Student: The target is a CBS domain-containing protein from Eubacteriales: MQLYGKTAEDIMVAIGDYAAITEDATIFEAIKVLRQTFHRDKKAWYGHRSAVVLDSKGNLTGILTLRGLLKAAGFRELDEDAGIKSESWGWYYTSGLREEMNIKVRDVMRPIALATVKSETPVSDVALALLKHQVNSLPVLRRGELVGIVRTIDIFLVMGDFFR

The starting nanobody is: QVQLQESGGGLVQAGGSLRLSCAASGSTSSIAIMGWYRQAPGKQRELVAAIILASYKKYANSVKGRFTISRDNAANTVYLQMNSLKPEDTAVYYCNVITAGFGGNSKDYWGQGTQVTVSS

The predicted pose of the binder on its target:
């Protein structure tokens, strides 16, 4: 089934609507940024629970999620066996390691996919690109410039509206 | 393409305040980073402050607590409020705007610079 007339640009989240941080920021700086964004939009429970990650030149390099921040704060073993590989699990709980761990956003972010879509790409082709590249988000370019990010959830929400 | 218009420099006594403004026009929807650099005679240009998408702010250590960067997203204008100015803050201040990019295609734009002179 085709989502007639809608394009990537119609359903994406514009780059300017994201919380943002740089690769070299600490996880504590990242937490401050996300808490400010979340706290201010209390009435509307959508969305910007992640930040786009830029390098010093302004290029999109990744996505920082709340899950990634929890892992960086030492909750990794609750989801996976990372604690077996690292003695830092106990170190986190016993030493106030927060200040001593120089964990950077680049160390815990999800790297952005190298594949992209154009702003005028039909939603059906965006869905195929997400599946083909096995990713949940893709950069959207208009005339080569980054204008936003389209996600699997954005496709799903538009499909829901179509069937109403 | 982004065009920049700076204002707000000048001569001020030590301990005084100035507010710099830089308005961006043109293709502003892709602007990711707005900020201020300065260059004193005989020194390299250095970052003073930057704001990333109105959410993450960075400051040089020498200006923390004295300078405040802010951004008006509707007007695509960045401000630098400079308080408790010192003679060592004397420099040409440059507005800098960087567009969001992917694969290395971000664009970097600079203002003409505005002189800030702090007399003792």
């Amino acid at each position: 089934m085709q989502l007639y007339g809608k394009t990537a640009e119609d359903i994406m989240v514009a780059i300017g609507d994201y919380a943002a941080i740089t690769e070299d920021a600490t996880i504590f700086e990242a937490i401050k940024v996300l808490r400010q964004t979340f706290h201010r939009d209390k009435k509307a429970w959508y969305g910007h629970r992640s930040a786009v990650v830029l390098d010093s030149k302004g290029n999109l390099t990744g996505i920082l999620t709340l899950r990634g921040l929890l892992k960086a704060a030492g909750f990794r073993e609750l989801d996976e066996d990372a604690g077996i590989k690292s003695e830092s699990w106990g170190w986190y709980y016993t030493s106030g390691l927060r200040e001593e761990m120089n964990i950077k956003v680049r160390d815990v972010m999800r790297p952005i996919a190298l594949a992209t879509v154009k702003s005028e790409t039909p939603v059906s082709d965006v869905a195929l690109a997400l599946l083909k590249h096995q990713v949940n988000s893709l950069p959207v370019l208009r005339r080569g410039e980054l204008v936003g990010i389209v996600r699997t959830i954005d496709i799903f929400l538009v499909m829901g509206d179509f069937f109403r | 393409q982004v065009q920049l218009q700076e204002s707000g420099g000048g001569l001020v006594q030590a301990g005084g305040s100035l507010r710099l403004s830089c308005a961006a026009s043109g293709s502003t929807s892709s602007i990711a980073i707005m900020g201020w650099y300065r260059q004193a005679p005989g020194k390299q240009r250095e970052l003073v402050a930057a704001i990333i998408l109105a959410s993450y702010k960075k400051y040089a250590n020498s200006v923390k607590g004295r300078f405040t960067i802010s951004r008006d997203n509707a007007a695509n204008t960045v401000y630098l409020q400079m308080n408790s100015l010192k003679p060592e803050d004397t420099a040409v201040y440059y507005c800098n705007v960087i567009t969001a990019g992917f694969g290395g295609n971000s664009k970097d734009y600079w203002g003409q610079g505005t002189q800030v002179t702090v007399s003792s």

Tutor: All the structures and binding effects here are predicted from modelled interfaces, not measured.

Student: Numbering each chain sequentially, true or false: the nanobody's Gly104Val mutant is predicted to bind less tightly than the starting design.

Tutor: True. In CDR3, Gly104 makes a backbone hydrogen bond to the target's Asn59. Valine only grazes that residue, and the binder's Asn105 loses its backbone bond to it too, although Gly103 gains one. A branched side chain probably suits this loop's shape poorly. The starting design remains the running best.

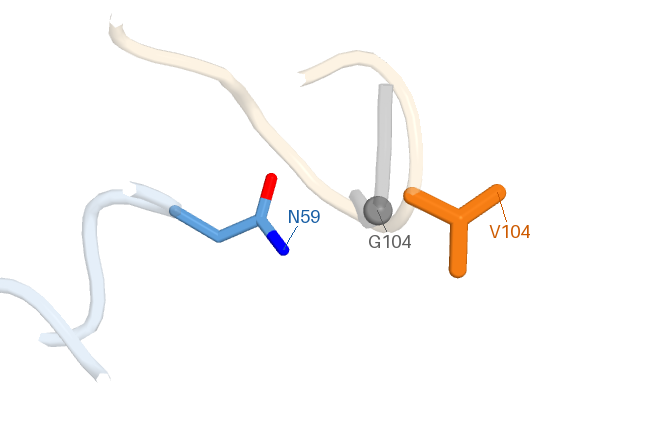
Gly104Val beside the target's Asn59, with the old side chain in gray, the new one in orange and target residues in blue. Each close-up shows one of several predicted models, with close polar atoms joined by dashes; the text follows the consensus of the predictions, so the two can differ.

Student: Is Tyr56Val a good or bad idea for binding?

Tutor: A bad idea, as predicted binding drops. Tyr56, in CDR2, lies against the target's Ile21, Thr22, Ala25, Glu29 and Val33, and hydrogen-bonds to Glu29. Valine reaches only Ile21, and the binder's Ile52 loses its packing as well. Valine seems too short to cover this patch, so tyrosine stays.

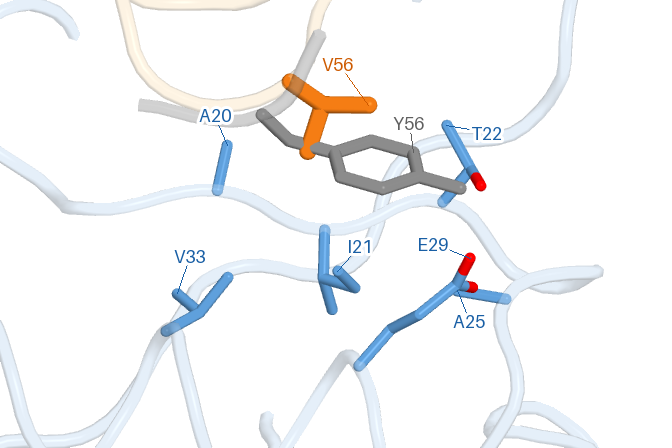
Tyr56Val with the target's Ala20, Ile21, Thr22, Ala25, Glu29 and Val33.

Student: Would you call Ile52Leu a stronger or weaker binder?

Tutor: Stronger, by prediction. This CDR2 isoleucine rests on the target's Ala20 and Thr22. Leucine keeps both and adds Ile21 and Leu54. It is similarly hydrophobic but branches farther from the backbone, which may fit this strand surface better. This mutant becomes the running best.

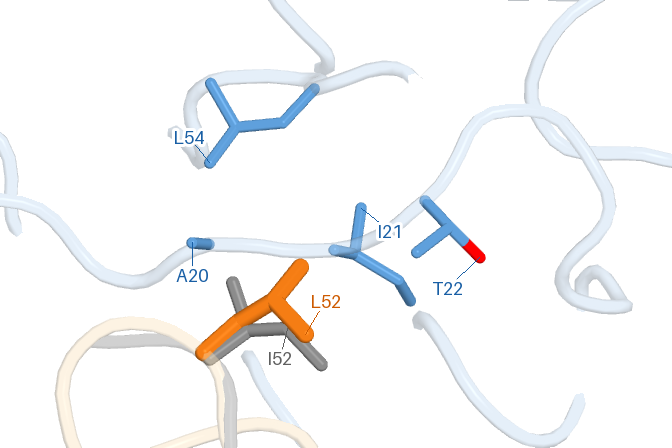
Ile52Leu with the target's Ala20, Ile21, Thr22 and Leu54.

Student: Would Leu52Gln tighten or loosen the grip?

Tutor: Loosen it, in the model. Glutamine hydrogen-bonds to the backbone of the target's Ile21 and Thr22, but gives up leucine's packing against Thr22 and Leu54. The new bonds probably don't repay the cost of taking an amide out of water and losing nonpolar contact. Leucine stays.

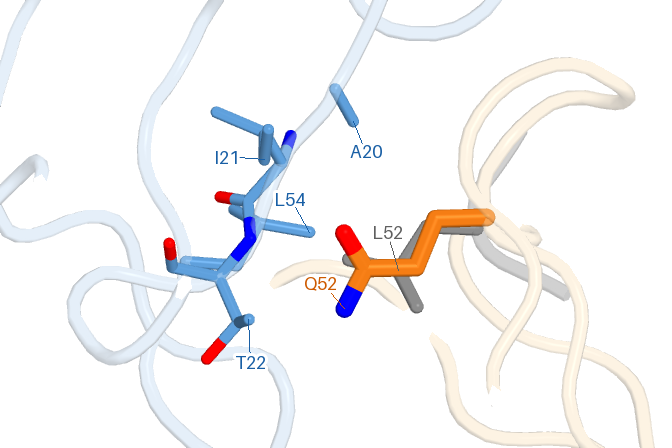
Leu52Gln with the target's Ala20, Ile21, Thr22 and Leu54.

Student: True or false: Ser55Thr binds less tightly than the running best.

Tutor: False; predicted binding is roughly equal. Both residues at this CDR2 position touch the target's Ala19 and hydrogen-bond to the backbone of Ala20. Threonine's extra methyl finds no new partner, and serine is kept.

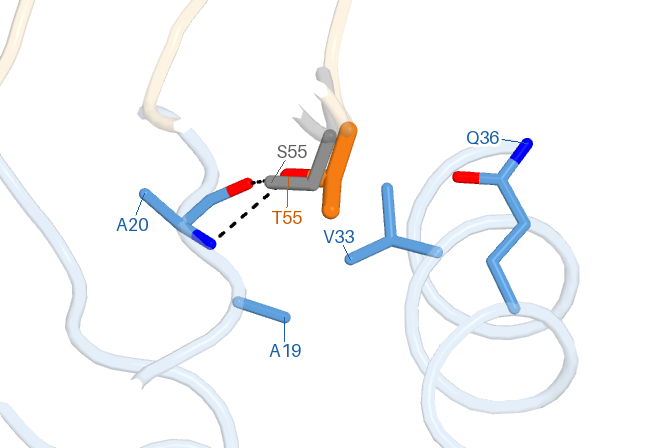
Ser55Thr with the target's Ala19, Ala20, Val33 and Gln36.

Student: Leu53Arg: good idea or bad?

Tutor: Neither, really. Computed binding holds steady. Leu53, also in CDR2, sits against the target's Ala20. Arginine instead touches Gly16 and Ala19 and hydrogen-bonds to the backbone of Ile15 and Tyr18. Meanwhile the binder's Ser55 loses its contacts, and Leu52 lets go of the target's Leu54. Gains and losses may cancel, and the replacement is not kept.

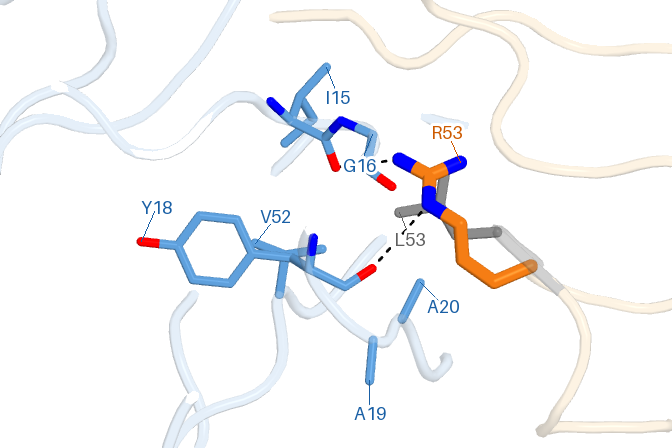
Leu53Arg with the target's Ile15, Gly16, Tyr18, Ala19, Ala20 and Val52.

Student: Does Ile33Val make a stronger or weaker binder?

Tutor: A weaker one is predicted. Ile33, in CDR1, only brushes the target's Leu54, Asp55, Ser56 and Gly58, and the shorter valine brushes just Leu54. Such faint contacts don't explain the drop well, though isoleucine might help support the neighbouring loops. It stays.

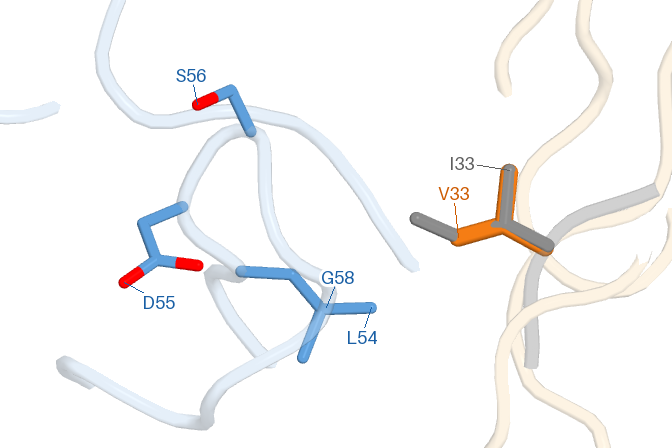
Ile33Val with the target's Leu54, Asp55, Ser56 and Gly58.

Student: Would Tyr56Trp tighten the hold or loosen it?

Tutor: It is expected to loosen it. Tryptophan covers the same target residues as tyrosine, but the binder's Leu52 loses the target's Thr22, and its Phe102 loses the target's Leu60. The larger ring may nudge the nanobody out of register. With valine also falling short, this site appears to want a particular size and shape. Tyrosine stays.

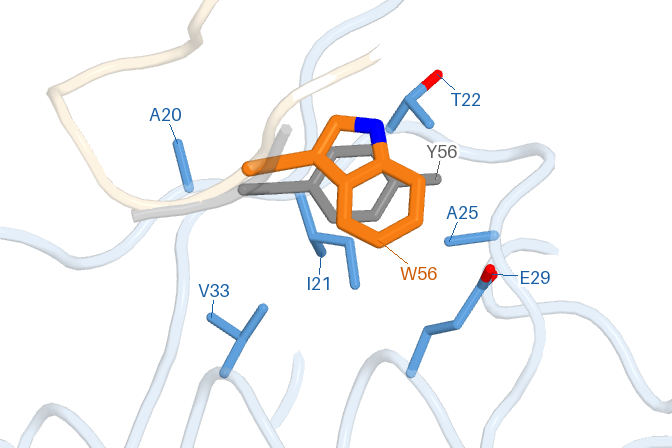
Tyr56Trp with the target's Ala20, Ile21, Thr22, Ala25, Glu29 and Val33.

Student: True or false: Ser106Met binds less tightly than the running best.

Tutor: True, and the predicted loss is large. Ser106, in CDR3, hydrogen-bonds to the backbone of the target's Lys57 and nestles against Gly58. Methionine touches Lys57 and Asn59 but has no hydroxyl to make that bond, and the binder's Ala100 loses the target's Ile15. This target loop seems to favor a small polar partner, so serine stays.

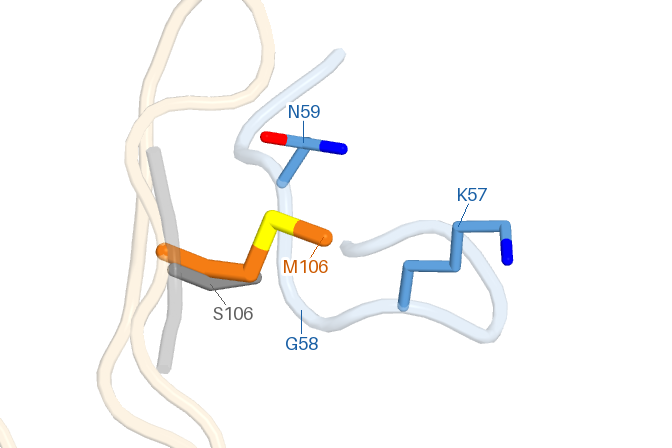
Ser106Met with the target's Lys57, Gly58 and Asn59.

Student: Are Ile33Leu, Tyr56Phe and Gly104His together a good or bad idea?

Tutor: A bad one: predicted binding falls sharply. Leu33 has no lasting contact with the target. Phe56 keeps most of tyrosine's partners but misses the target's Ala25, while His104 preserves the backbone bond to its Asn59. The binder's Leu52, Ala100 and Phe102 also lose some packing. No single replacement can be blamed, and none is carried forward.

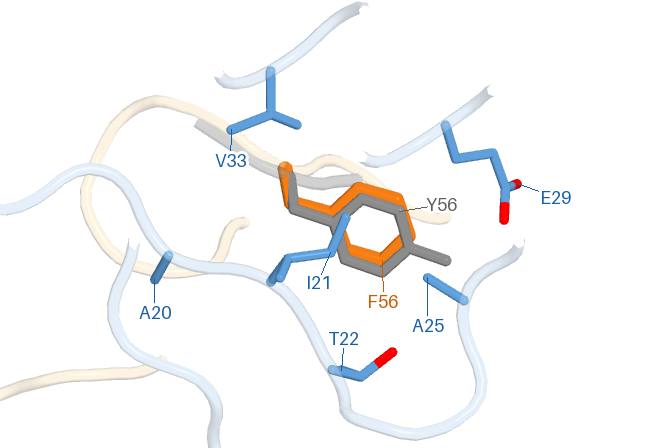
Tyr56Phe with the target's Ala20, Ile21, Thr22, Ala25, Glu29 and Val33.

Student: Would Ser30Arg give a stronger or weaker binder?

Tutor: Stronger, in the prediction. Ser30, in CDR1, hardly reaches the target's Glu145 and Leu146. Arginine forms a salt bridge with Glu145 and hydrogen-bonds to the backbone of Leu146, and the binder's Ser106 gains bonds to the target's Asn59. A long, positive side chain plausibly helps by spanning the gap to an acidic residue. This is the new running best, carrying Arg30 and Leu52.

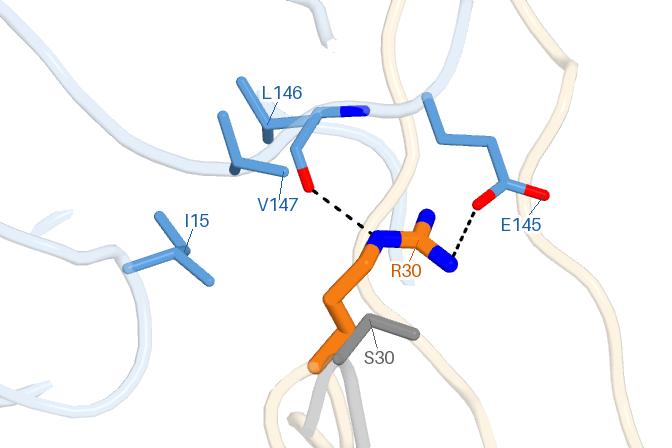
Ser30Arg with the target's Ile15, Glu145, Leu146 and Val147.

Student: Does Leu53Gly tighten or loosen the grip?

Tutor: Neither, the model suggests. Leu53 now lies against the target's Gly16, Tyr18 and Ala20, and glycine leaves only glancing contact. The binder also loses Tyr56's hydrogen bond to the target's Glu29 and Lys58's salt bridge to its Asp24. The contacts don't explain the tie, but together with the arginine result it suggests that this side chain matters little. Leucine stays.

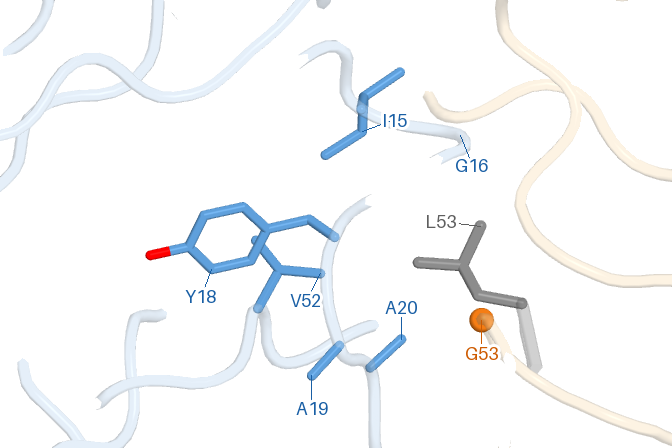
Leu53Gly with the target's Ile15, Gly16, Tyr18, Ala19, Ala20 and Val52.

Student: True or false: Ala54Tyr binds less tightly than the running best.

Tutor: False; the two are predicted to bind about equally. The binder's Ala54, in CDR2, makes no consistent contact, whereas tyrosine reaches the target's Asp17, Tyr18 and Ala19. Added contact evidently need not improve a design, and the running best is unchanged.

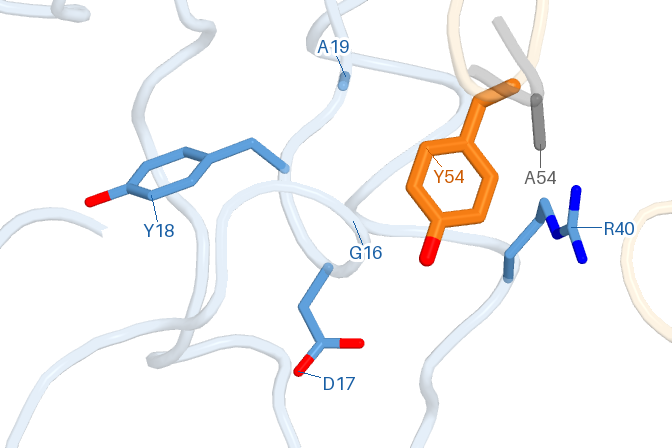
Ala54Tyr with the target's Gly16, Asp17, Tyr18, Ala19 and Arg40.

Student: What about Leu52Tyr, Ala54Tyr and Ser55Tyr at once: good idea or bad?

Tutor: A good idea; predicted affinity rises. Tyr52 keeps the target's Ala20, Ile21 and Thr22 and regains its Leu54, which leucine lost when Arg30 arrived. Tyr54 covers the target's Asp17 through Ala19, now also reaching Arg40 and hydrogen-bonding to the backbone of Gly16. Tyr55 trades serine's bond to the target's Ala20 for contact with Val33, Gln36 and Thr37 on a helix, while the binder's Leu53 gains a backbone bond to that alanine.

The links to the target's Glu29 and Asp24 weaken, as the hydrogen bond and salt bridge disappear, but broader aromatic coverage probably outweighs that. Ala54Tyr alone was neutral, so the gain seems to need at least one of the others, though the credit can't be divided. All three enter the running best.

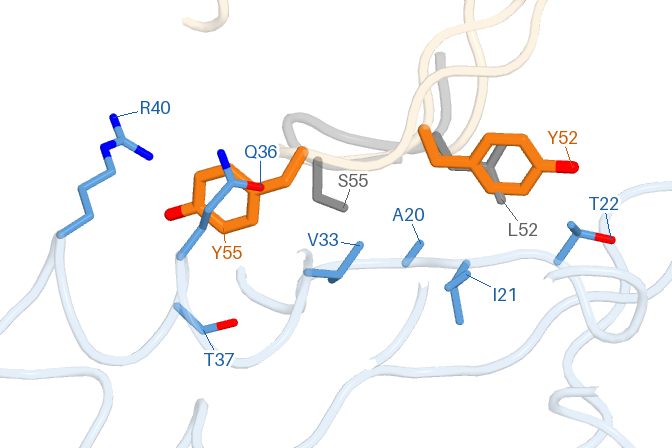
Leu52Tyr and Ser55Tyr with the target's Ala20, Ile21, Thr22, Val33, Gln36, Thr37 and Arg40.

Student: With Tyr52Met, Tyr56Val and Gly101Leu, is the binder stronger or weaker?

Tutor: Far weaker by prediction, and the model finds no reliable way to seat it, so the new contacts are unknown. The mutant removes two rings from the patch around the target's Ile21. It also adds bulk in CDR3, where Gly101 makes backbone hydrogen bonds with the target's Gly58 and Leu60. Tyr56Val was unfavorable alone earlier, but its share here is uncertain. None is kept.

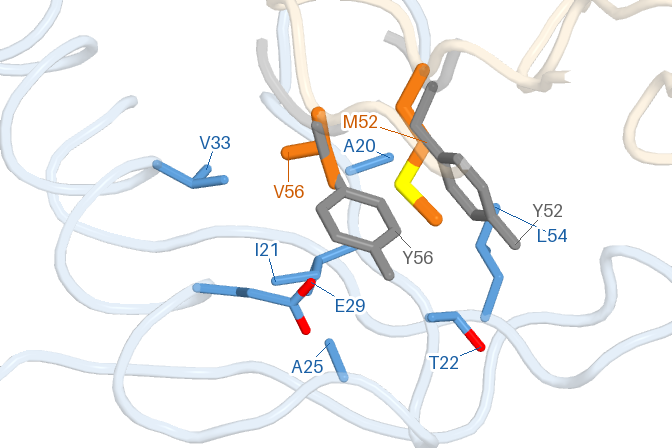
Tyr56Val and Tyr52Met, laid onto the earlier design's pose, with the target's Ala20, Ile21, Thr22, Ala25, Glu29, Val33 and Leu54.

Student: Would Leu53Tyr, Ala100Thr and Gly101Arg together tighten or loosen the grip?

Tutor: Loosen it greatly, according to the model. Tyr53 keeps the backbone bond to the target's Ala20, and Thr100 turns a faint contact into a hydrogen bond with the backbone of its Gly58. Arg101 gains a salt bridge to the target's Glu145 but loses glycine's backbone bonds to Gly58 and Leu60, and the binder's Gly104 releases the target's Asn59. Disturbed CDR3 backbone pairing is a plausible cause, although no replacement is isolated. All three are dropped.

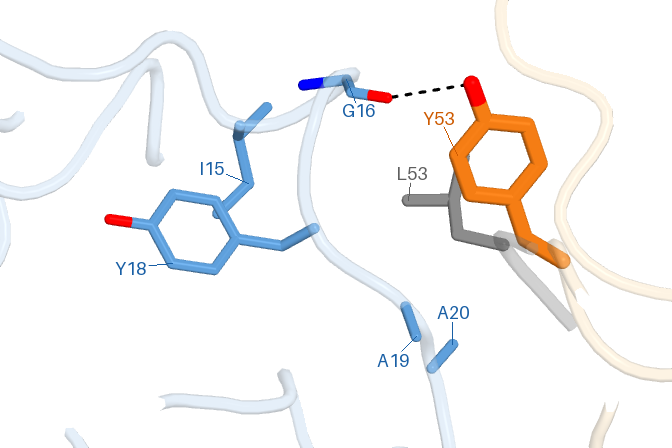
Leu53Tyr with the target's Ile15, Gly16, Tyr18, Ala19 and Ala20.

Student: Which design is best overall?

Tutor: The one carrying Ser30Arg, Ile52Tyr, Ala54Tyr and Ser55Tyr relative to the start. It is predicted to bind far better, with a confidently modelled interface.

Its sequence is: QVQLQESGGGLVQAGGSLRLSCAASGSTSRIAIMGWYRQAPGKQRELVAAIYLYYYKKYANSVKGRFTISRDNAANTVYLQMNSLKPEDTAVYYCNVITAGFGGNSKDYWGQGTQVTVSS

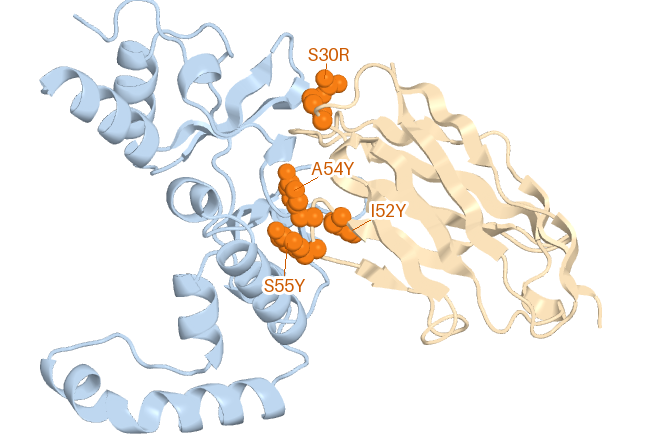
The whole final complex, with the target in pale blue, the binder in pale orange and side chains that differ from the start as orange spheres.

Student: So what does this target want from a binder?

Tutor: The predictions favor an aromatic CDR2 spread over the target's Ala20 to Thr22 strand and the helices beside it. That means tyrosine at binder position 56, leucine rather than isoleucine or glutamine at 52, and, better still, tyrosines at 52, 54 and 55 together. Position 53 looks more tolerant. In CDR1 they favor Arg30, facing the target's Glu145, and keeping Ile33.

In CDR3 they favor Gly101, Gly104 and Ser106, small residues that hydrogen-bond along the target's Lys57 to Leu60 loop. Between them, Phe102 sits in a largely hydrophobic patch that includes the target's Leu60, Ile112 and Leu114, though it was never varied. The things to avoid are resizing Tyr56, adding bulk at those small CDR3 positions, and giving up close packing or backbone pairing for a new polar contact.